Editing a minibinder against a DUF2141 protein

The target is a DUF2141 domain-containing protein from Hallella multisaccharivorax.

Target sequence: MMLLTASVTSQDISNNCRMVVHIENIPILTNRIYLAVFKNAKEYDEDKPYRLVVCPVHKKSMSVRVSLPKGTYSVKIFQDLNNNRKVDTVFGIPREPYGLSNNINGFPNWKKTKFYVNGTKIVKIKMRYRL

Starting binder sequence: QEEEEELVERLIESAAAQILRQHPDADLQIERLKNGGMTLTAIFADDNDDPDADYVQIELTPRKGKRPRYRERRKGNKKVYLNLQ

Here is the predicted structure of the unmutated complex.
Amino acid sequence: MMLLTASVTSQDISNNCRMVVHIENIPILTNRIYLAVFKNAKEYDEDKPYRLVVCPVHKKSMSVRVSLPKGTYSVKIFQDLNNNRKVDTVFGIPREPYGLSNNINGFPNWKKTKFYVNGTKIVKIKMRYRL
Amino acid sequence: QEEEEELVERLIESAAAQILRQHPDADLQIERLKNGGMTLTAIFADDNDDPDADYVQIELTPRKGKRPRYRERRKGNKKVYLNLQ
């Protein structure tokens, strides 16, 4: 395991679980993926994530690993095509490629997108994009 | 307390933007802490789980009526210049 989770340990030494998010079907091989992790409905609804990961895109699939405490979480992903979004800016409605935990098709919310993590949790998310 | 936390958020956003301007290929990880603070970690590697990757990490903690407390940790020699206002 990468020591990066240890390098943030000043705030929480109980980060002994992890999620591995496999992101698939990334339609555009430039710019960045923004991956937001929420701990509860309030964070989700206010779009104020517990964790935000920002990665450049090089391939149509990639994996992101997040170390965190045992608990229930939700993940939203978007790909910033215009390079004009702020790092912690919430995901907009889908003029950009996006992905949701549990790969739901309807209106997203915490209840539909939540999942439990205890140990290592694999989360597969397929990006969607419509012009 | 809420004003101080909002300032931390703005400074982290600014720092993230500055890092990405200087190092477009960096991976960033941002975390909200229970104390209202935030960390921003910039990772300079081809693979985000490289245990030997160079990094720069900043931590901002809100303080009532004062600028946030700033802590910084670095590994490696990547140059990162931050102007936090």

All structures and effects described here come from a prediction model rather than from measurement, and real binding may differ.

Round 1 takes the starting binder as the template, the best design so far, and makes the edit Ala26Gly in a loop, where the alanine grazes target Val54 and Pro56. The edit is expected to hurt and is dropped. Glycine keeps the same faint contacts, so the cost may lie in a floppier loop.

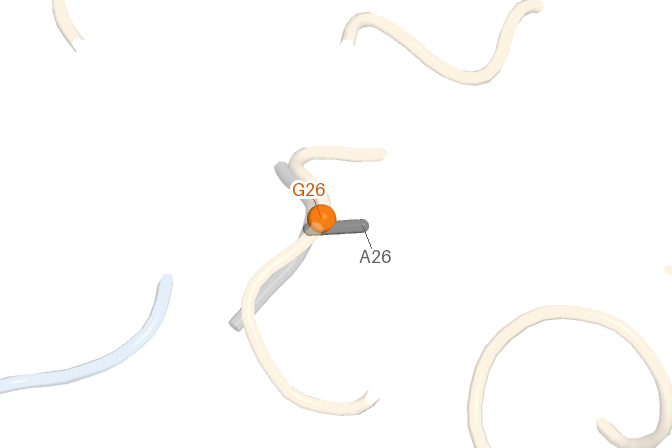
Ala26Gly, with no target residue near enough to draw; in close-ups the old side chain is gray, the new one orange and target residues blue. Here and below, any dashes link polar atoms that lie close in one sampled model; the text goes by what most predictions agree on, which may be fewer bonds.

Round 2, Glu13Arg, reverses a charge on the binder's first helix, where the glutamate sits near the similarly negative target Asp88. Predicted binding is about the same, and the template stands. The binder shifts, and the arginine rests against target Arg85, perhaps trading one repulsion for another.

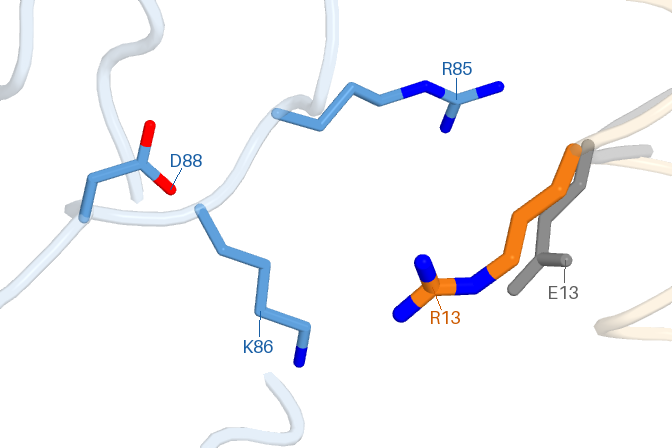
Glu13Arg with target Arg85, Lys86 and Asp88.

In round 3, Gln29Ile replaces a residue of the binder's first strand that brushes target Leu4, Leu52 and Val53. This is a predicted gain, and Ile29 enters the template. The binder moves, and the isoleucine only skims target Leu52, so direct contact does not explain the result. Its neighbours, Leu28 and Ile30, form backbone hydrogen bonds with a target strand. Isoleucine branches at its beta carbon, a shape that favors strands, and may steady that pairing.

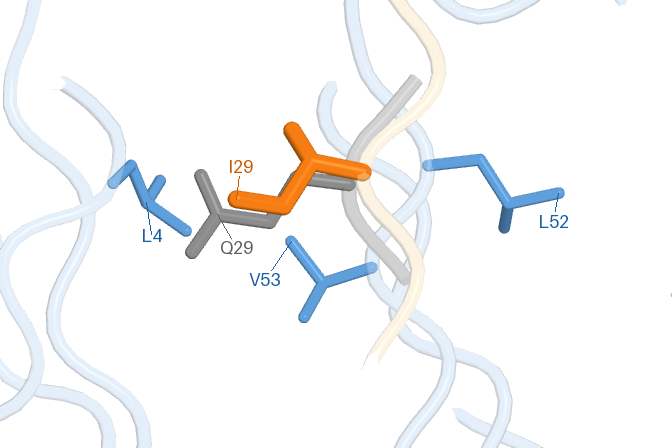
Gln29Ile with target Leu4, Leu52 and Val53.

Round 4 tries Asp25Asn, removing the charge from a loop residue in light contact with target Pro56. The prediction hardly changes, so Asp25 stays. Asparagine lightly touches target His58 as well as Pro56, apparently too loosely to matter.

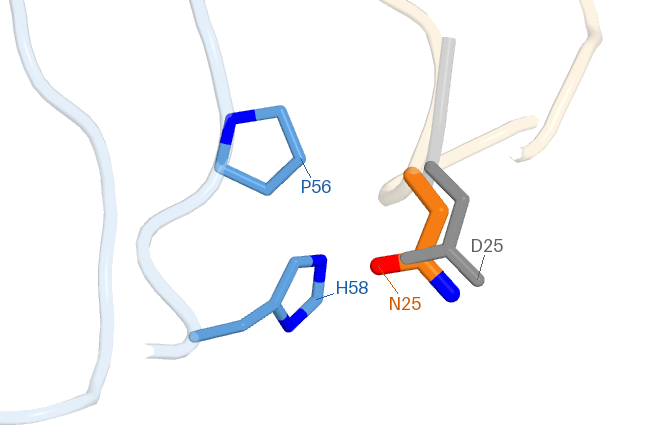
Asp25Asn with target Pro56 and His58.

Round 5 makes Asn48Arg in another binder loop, where the asparagine lies against target Met2. The edit is predicted to improve binding and is carried forward. The arginine lies against target Cys55 instead. Its long, flexible side chain probably lets this loop reach the target strand that the binder already pairs with, extending the interface.

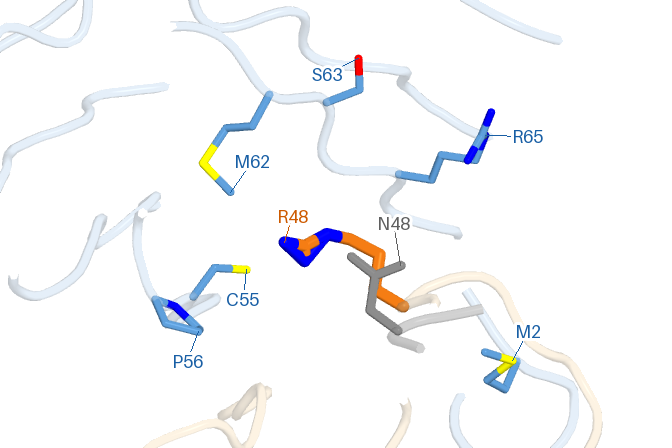
Asn48Arg with target Met2, Cys55, Pro56, Met62, Ser63 and Arg65.

Round 6 brings Leu28Phe to the first strand, where the leucine both packs against target Val54 and shares a backbone hydrogen bond with it. The result is a large predicted loss, and the template keeps leucine. Phenylalanine retains both interactions, but the binder changes position, which suggests that the rigid ring is hard to fit beside the paired strands.

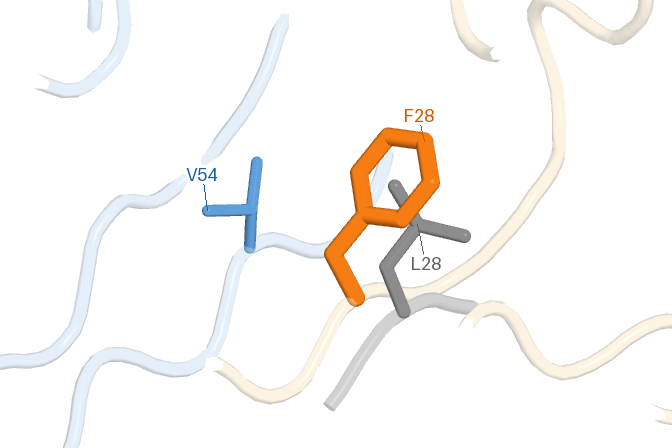
Leu28Phe with target Val54.

Round 7 repeats Asp25Asn on the template that now carries Arg48, where the aspartate grazes target Pro56 and His58. Again there is no clear predicted effect, and the edit is left out. Both slight contacts persist, so the charge here seems unimportant.

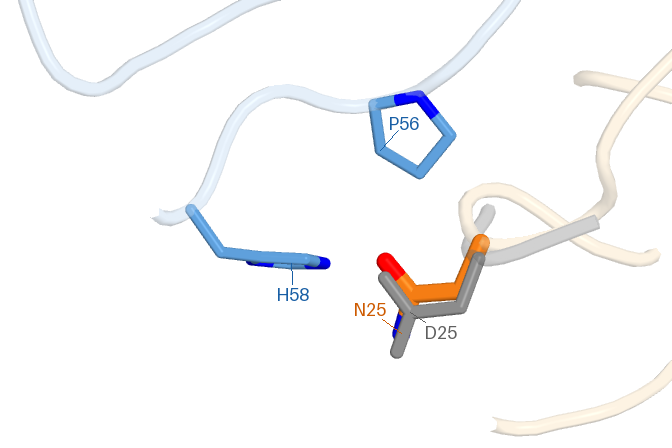
Asp25Asn beside target Pro56 and His58.

Round 8 tests Glu9Gln in the first helix. This glutamate forms a salt bridge with target Lys48 in the starting design but only just reaches it in the present template. The variant is predicted to bind about equally well, and Glu9 remains. The binder shifts and the glutamine has no lasting target contact; so marginal an interaction probably costs little to lose.

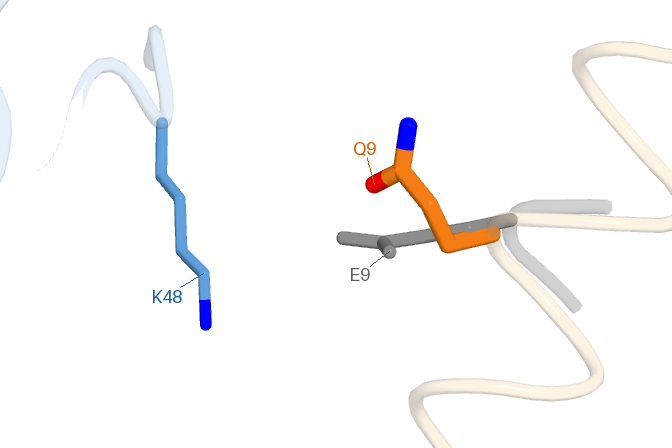
Glu9Gln with target Lys48.

In round 9, Gln57Glu puts a negative charge on the binder's third strand, where the glutamine skims target Val8. The edit is expected neither to help nor to hurt, and is not kept. The binder settles differently, with the glutamate brushing target Thr9, and the new charge appears to find no partner.

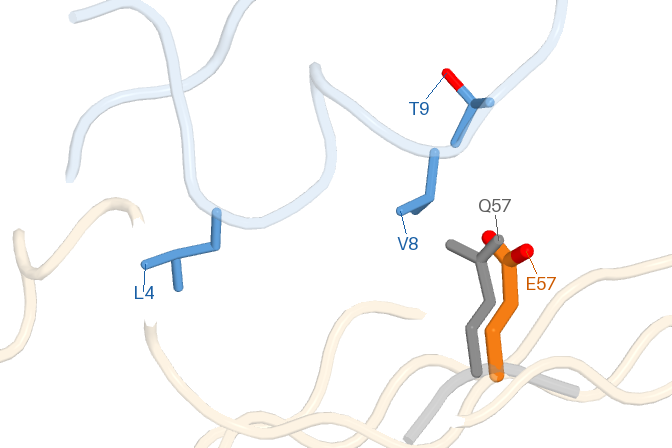
Gln57Glu with target Leu4, Val8 and Thr9.

Round 10 makes Asp27Thr at the beginning of the first strand, where the aspartate loosely touches target Val54, Cys55 and Pro56. The edit is predicted to boost binding, and Thr27 joins Ile29 and Arg48 in the template. Threonine keeps those light contacts and adds another with target Val53. Being beta-branched, it may help hold the strand in shape, and it also removes a charge from beside a largely nonpolar patch. This edit cannot separate the two explanations.

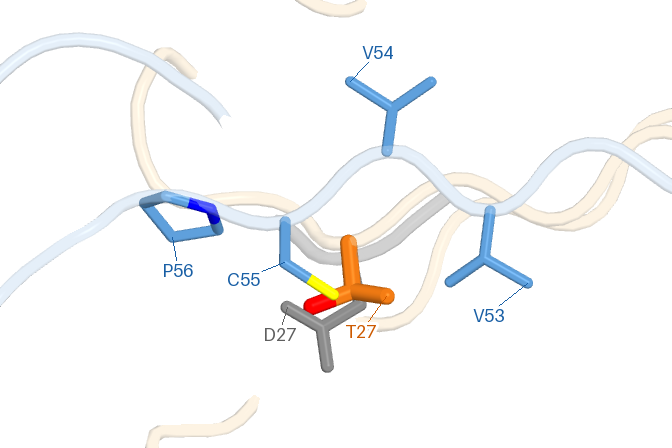
Asp27Thr with target Val53, Val54, Cys55 and Pro56.

Round 11, Leu28Ile, changes the shape but not the size of the side chain resting on target Val54. Predicted binding holds level, and leucine stays. Isoleucine preserves both the packing and the backbone hydrogen bond, suggesting that a medium aliphatic residue fits here with either branching pattern.

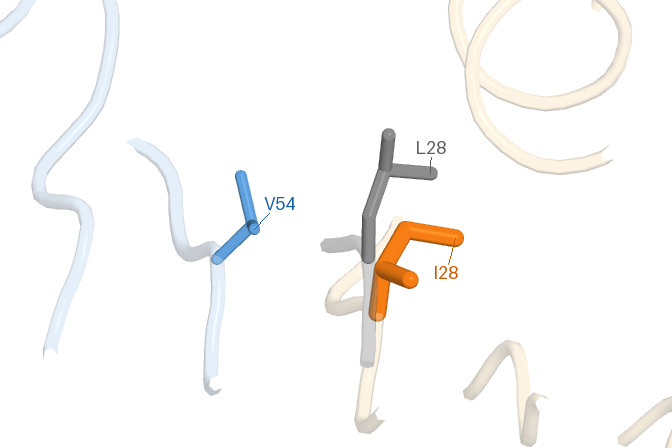
Leu28Ile with target Val54.

Round 12 shortens a first-strand side chain with Glu31Asp. The glutamate packs against target Tyr50 and Arg51 and forms a salt bridge with the latter. Little changes in predicted binding, so the template is unaltered. Aspartate loses the packing but keeps the salt bridge, while binder Ile29 comes to rest on target Arg51. The charge pair may be what matters most, or Ile29 may be making up the difference.

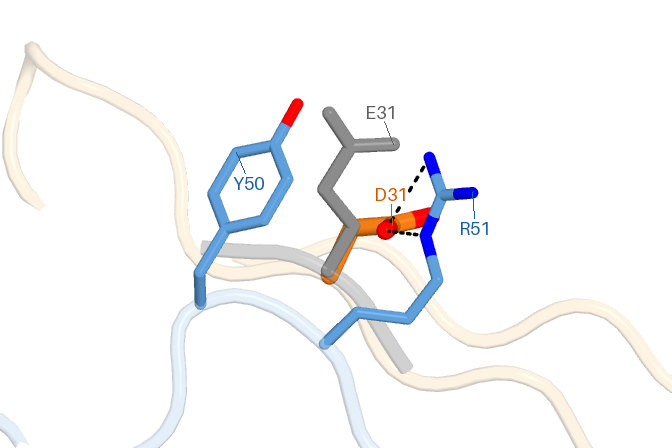
Glu31Asp with target Tyr50 and Arg51.

In round 13, Ala26Thr enlarges the loop residue that sits at the fringe of target Val54 and Pro56. The predicted outcome is neutral, and alanine is retained. Threonine touches the same residues just as faintly. Taken with the glycine result, this hints that having a side chain to restrain the backbone matters more than its size.

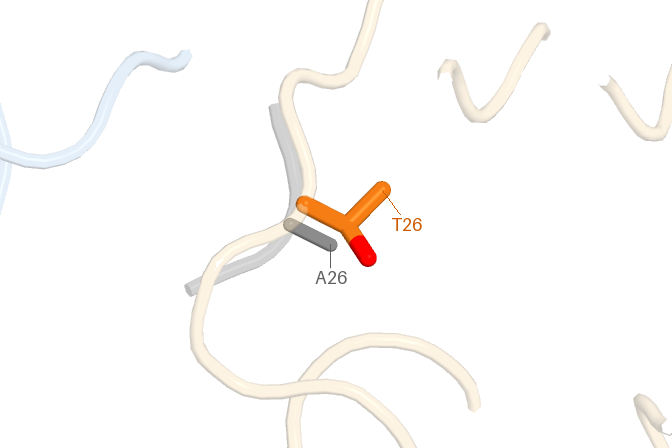
Ala26Thr, with no target residue near enough to draw.

Round 14 makes Arg32Tyr in the binder's first strand. The arginine packs against target Lys48 despite their like charges, hydrogen-bonds to the backbone of target Pro49, and pairs backbone to backbone with target Tyr50. The edit is predicted to impair binding severely and is discarded. Tyrosine keeps the Tyr50 pairing and leans on Pro49, but loses the hydrogen bond to Pro49 and the packing on Lys48. The binder also shifts, and other contacts go: binder Glu9's salt bridge with target Lys48, which this template has regained, binder Glu31's packing on target Tyr50, and a hydrogen bond from binder Arg48 to the backbone of target Ser63. Binder Arg32 seems to anchor this end of the strand.

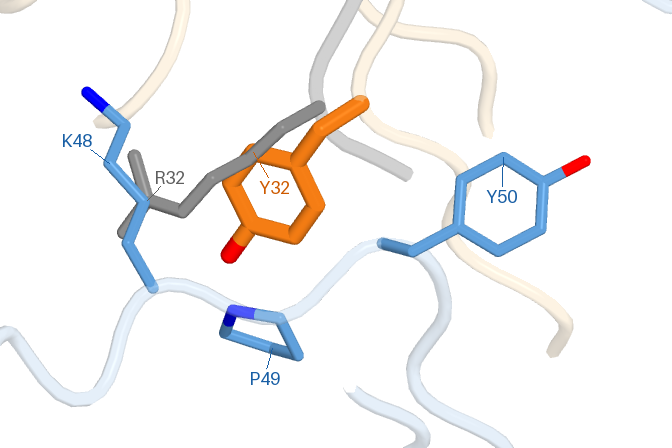
Arg32Tyr with target Lys48, Pro49 and Tyr50.

Round 15, Arg32Ile, puts a beta-branched residue in place of that same arginine, with its contacts to target Lys48, Pro49 and Tyr50. This variant is predicted to bind far worse, and arginine stays. Isoleucine holds only the backbone pairing with Tyr50, and binder Glu31 again loses its packing on that tyrosine. Both replacements give up the Pro49 hydrogen bond and the Lys48 packing, a likely shared cause that a strand-favoring shape does not offset.

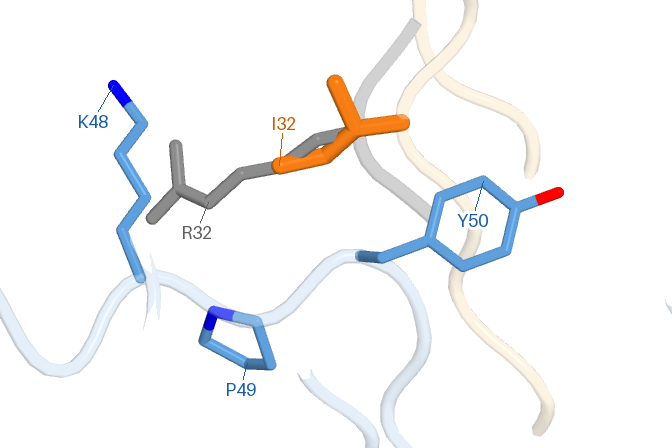
Arg32Ile with target Lys48, Pro49 and Tyr50.

Round 16 tries Pro24Gln in a loop whose backbone hydrogen-bonds to the target's own Arg32. The prediction is essentially unchanged, and proline remains. The bond survives with glutamine, as is reasonable for a contact made through the main chain.

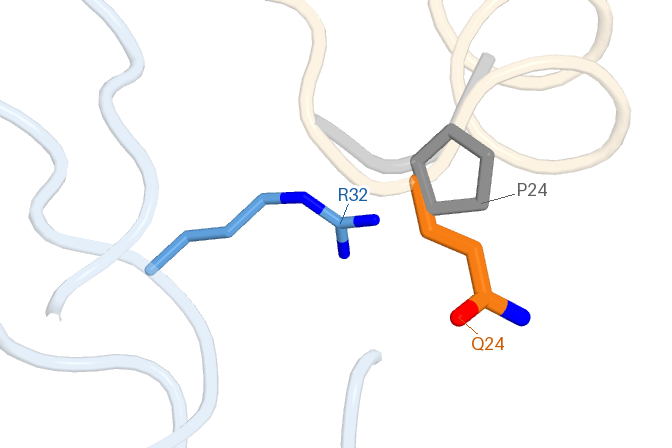
Pro24Gln with target Arg32.

In round 17, Ala16Trp places a bulky ring on the first helix, where the alanine has no consistent target contact in the template. The edit is predicted to diminish binding and is set aside. Tryptophan packs against target Tyr34, Leu52, Val54 and Arg85, but the binder is displaced. The ring may act as a wedge, a reminder that added contacts need not improve the overall fit.

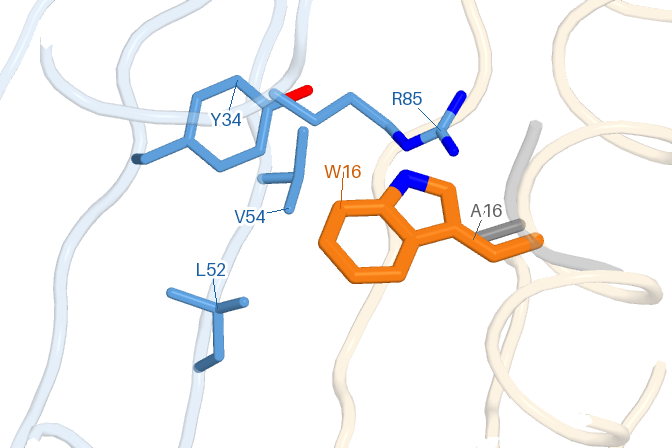
Ala16Trp with target Tyr34, Leu52, Val54 and Arg85.

Round 18 revisits Leu28Phe, now with Thr27 next door and the leucine still packed and hydrogen-bonded to target Val54. It is a predicted loss, though smaller than in round 6, and leucine is kept. Phenylalanine maintains both interactions, and binder Ile43 gains packing on target Leu4. The contacts do not explain the loss, but a second setback suggests that the ring suits this site poorly.

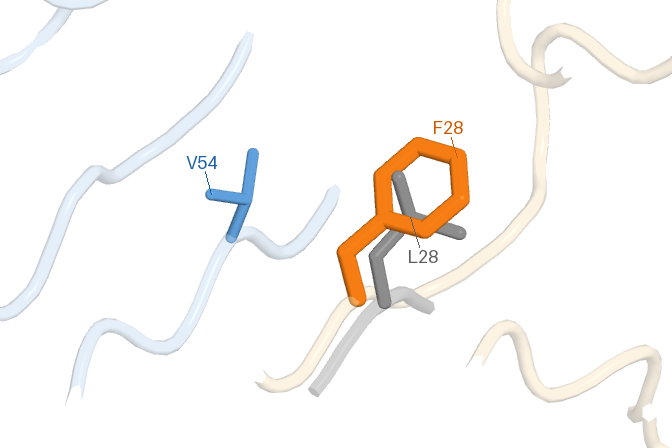
Leu28Phe beside target Val54.

Round 19, Glu31Phe, swaps an aromatic ring for the glutamate that lies against target Tyr50 and Arg51 and pairs with the arginine's charge. The edit is expected to hurt greatly and is not adopted. Phenylalanine packs against both residues but cannot form the salt bridge. Aspartate, which keeps the bridge without the packing, is tolerated, so the negative charge is probably the main contribution here.

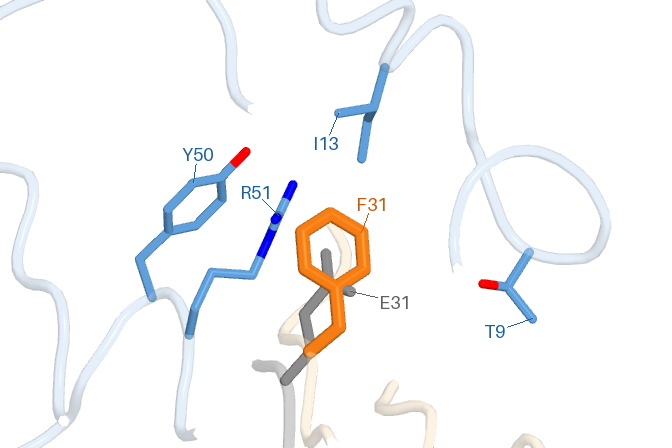
Glu31Phe with target Thr9, Ile13, Tyr50 and Arg51.

The best design overall is Asp27Thr/Gln29Ile/Asn48Arg. It is predicted to bind far better than the starting binder, and its interface is modelled with confidence.

Final binder sequence: QEEEEELVERLIESAAAQILRQHPDATLIIERLKNGGMTLTAIFADDRDDPDADYVQIELTPRKGKRPRYRERRKGNKKVYLNLQ

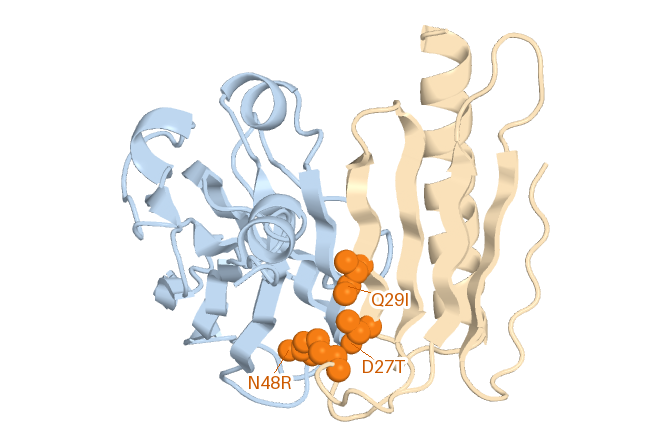
The final complex, with the target pale blue, the binder pale orange and the side chains changed by Asp27Thr/Gln29Ile/Asn48Arg as orange spheres.

For this target, the predictions favor a binder that lays a strand alongside target residues 50 to 54, with binder Leu28, Ile30 and Arg32 bonded through their backbones to target Val54, Leu52 and Tyr50, respectively. On the binder, they favor leucine or isoleucine at position 28, an acidic residue at 31 to meet target Arg51, and arginine at 32 to reach the backbone of target Pro49. Uncharged, beta-branched residues are preferred at 27 and 29, although they touch the target only lightly. Arginine at 48 extends the interface to target Cys55 and Ser63. Binder Ile30 packs against target Leu52 and binder Leu20 against target Arg32, but no round tests alternatives to either.

The predictions are largely indifferent to the edits tried at binder positions 9, 13, 24, 25 and 57. They argue against glycine at 26 and bulky rings at 16 or 28, and strongly against trading the acid at 31 or the arginine at 32 for an aromatic or otherwise hydrophobic side chain.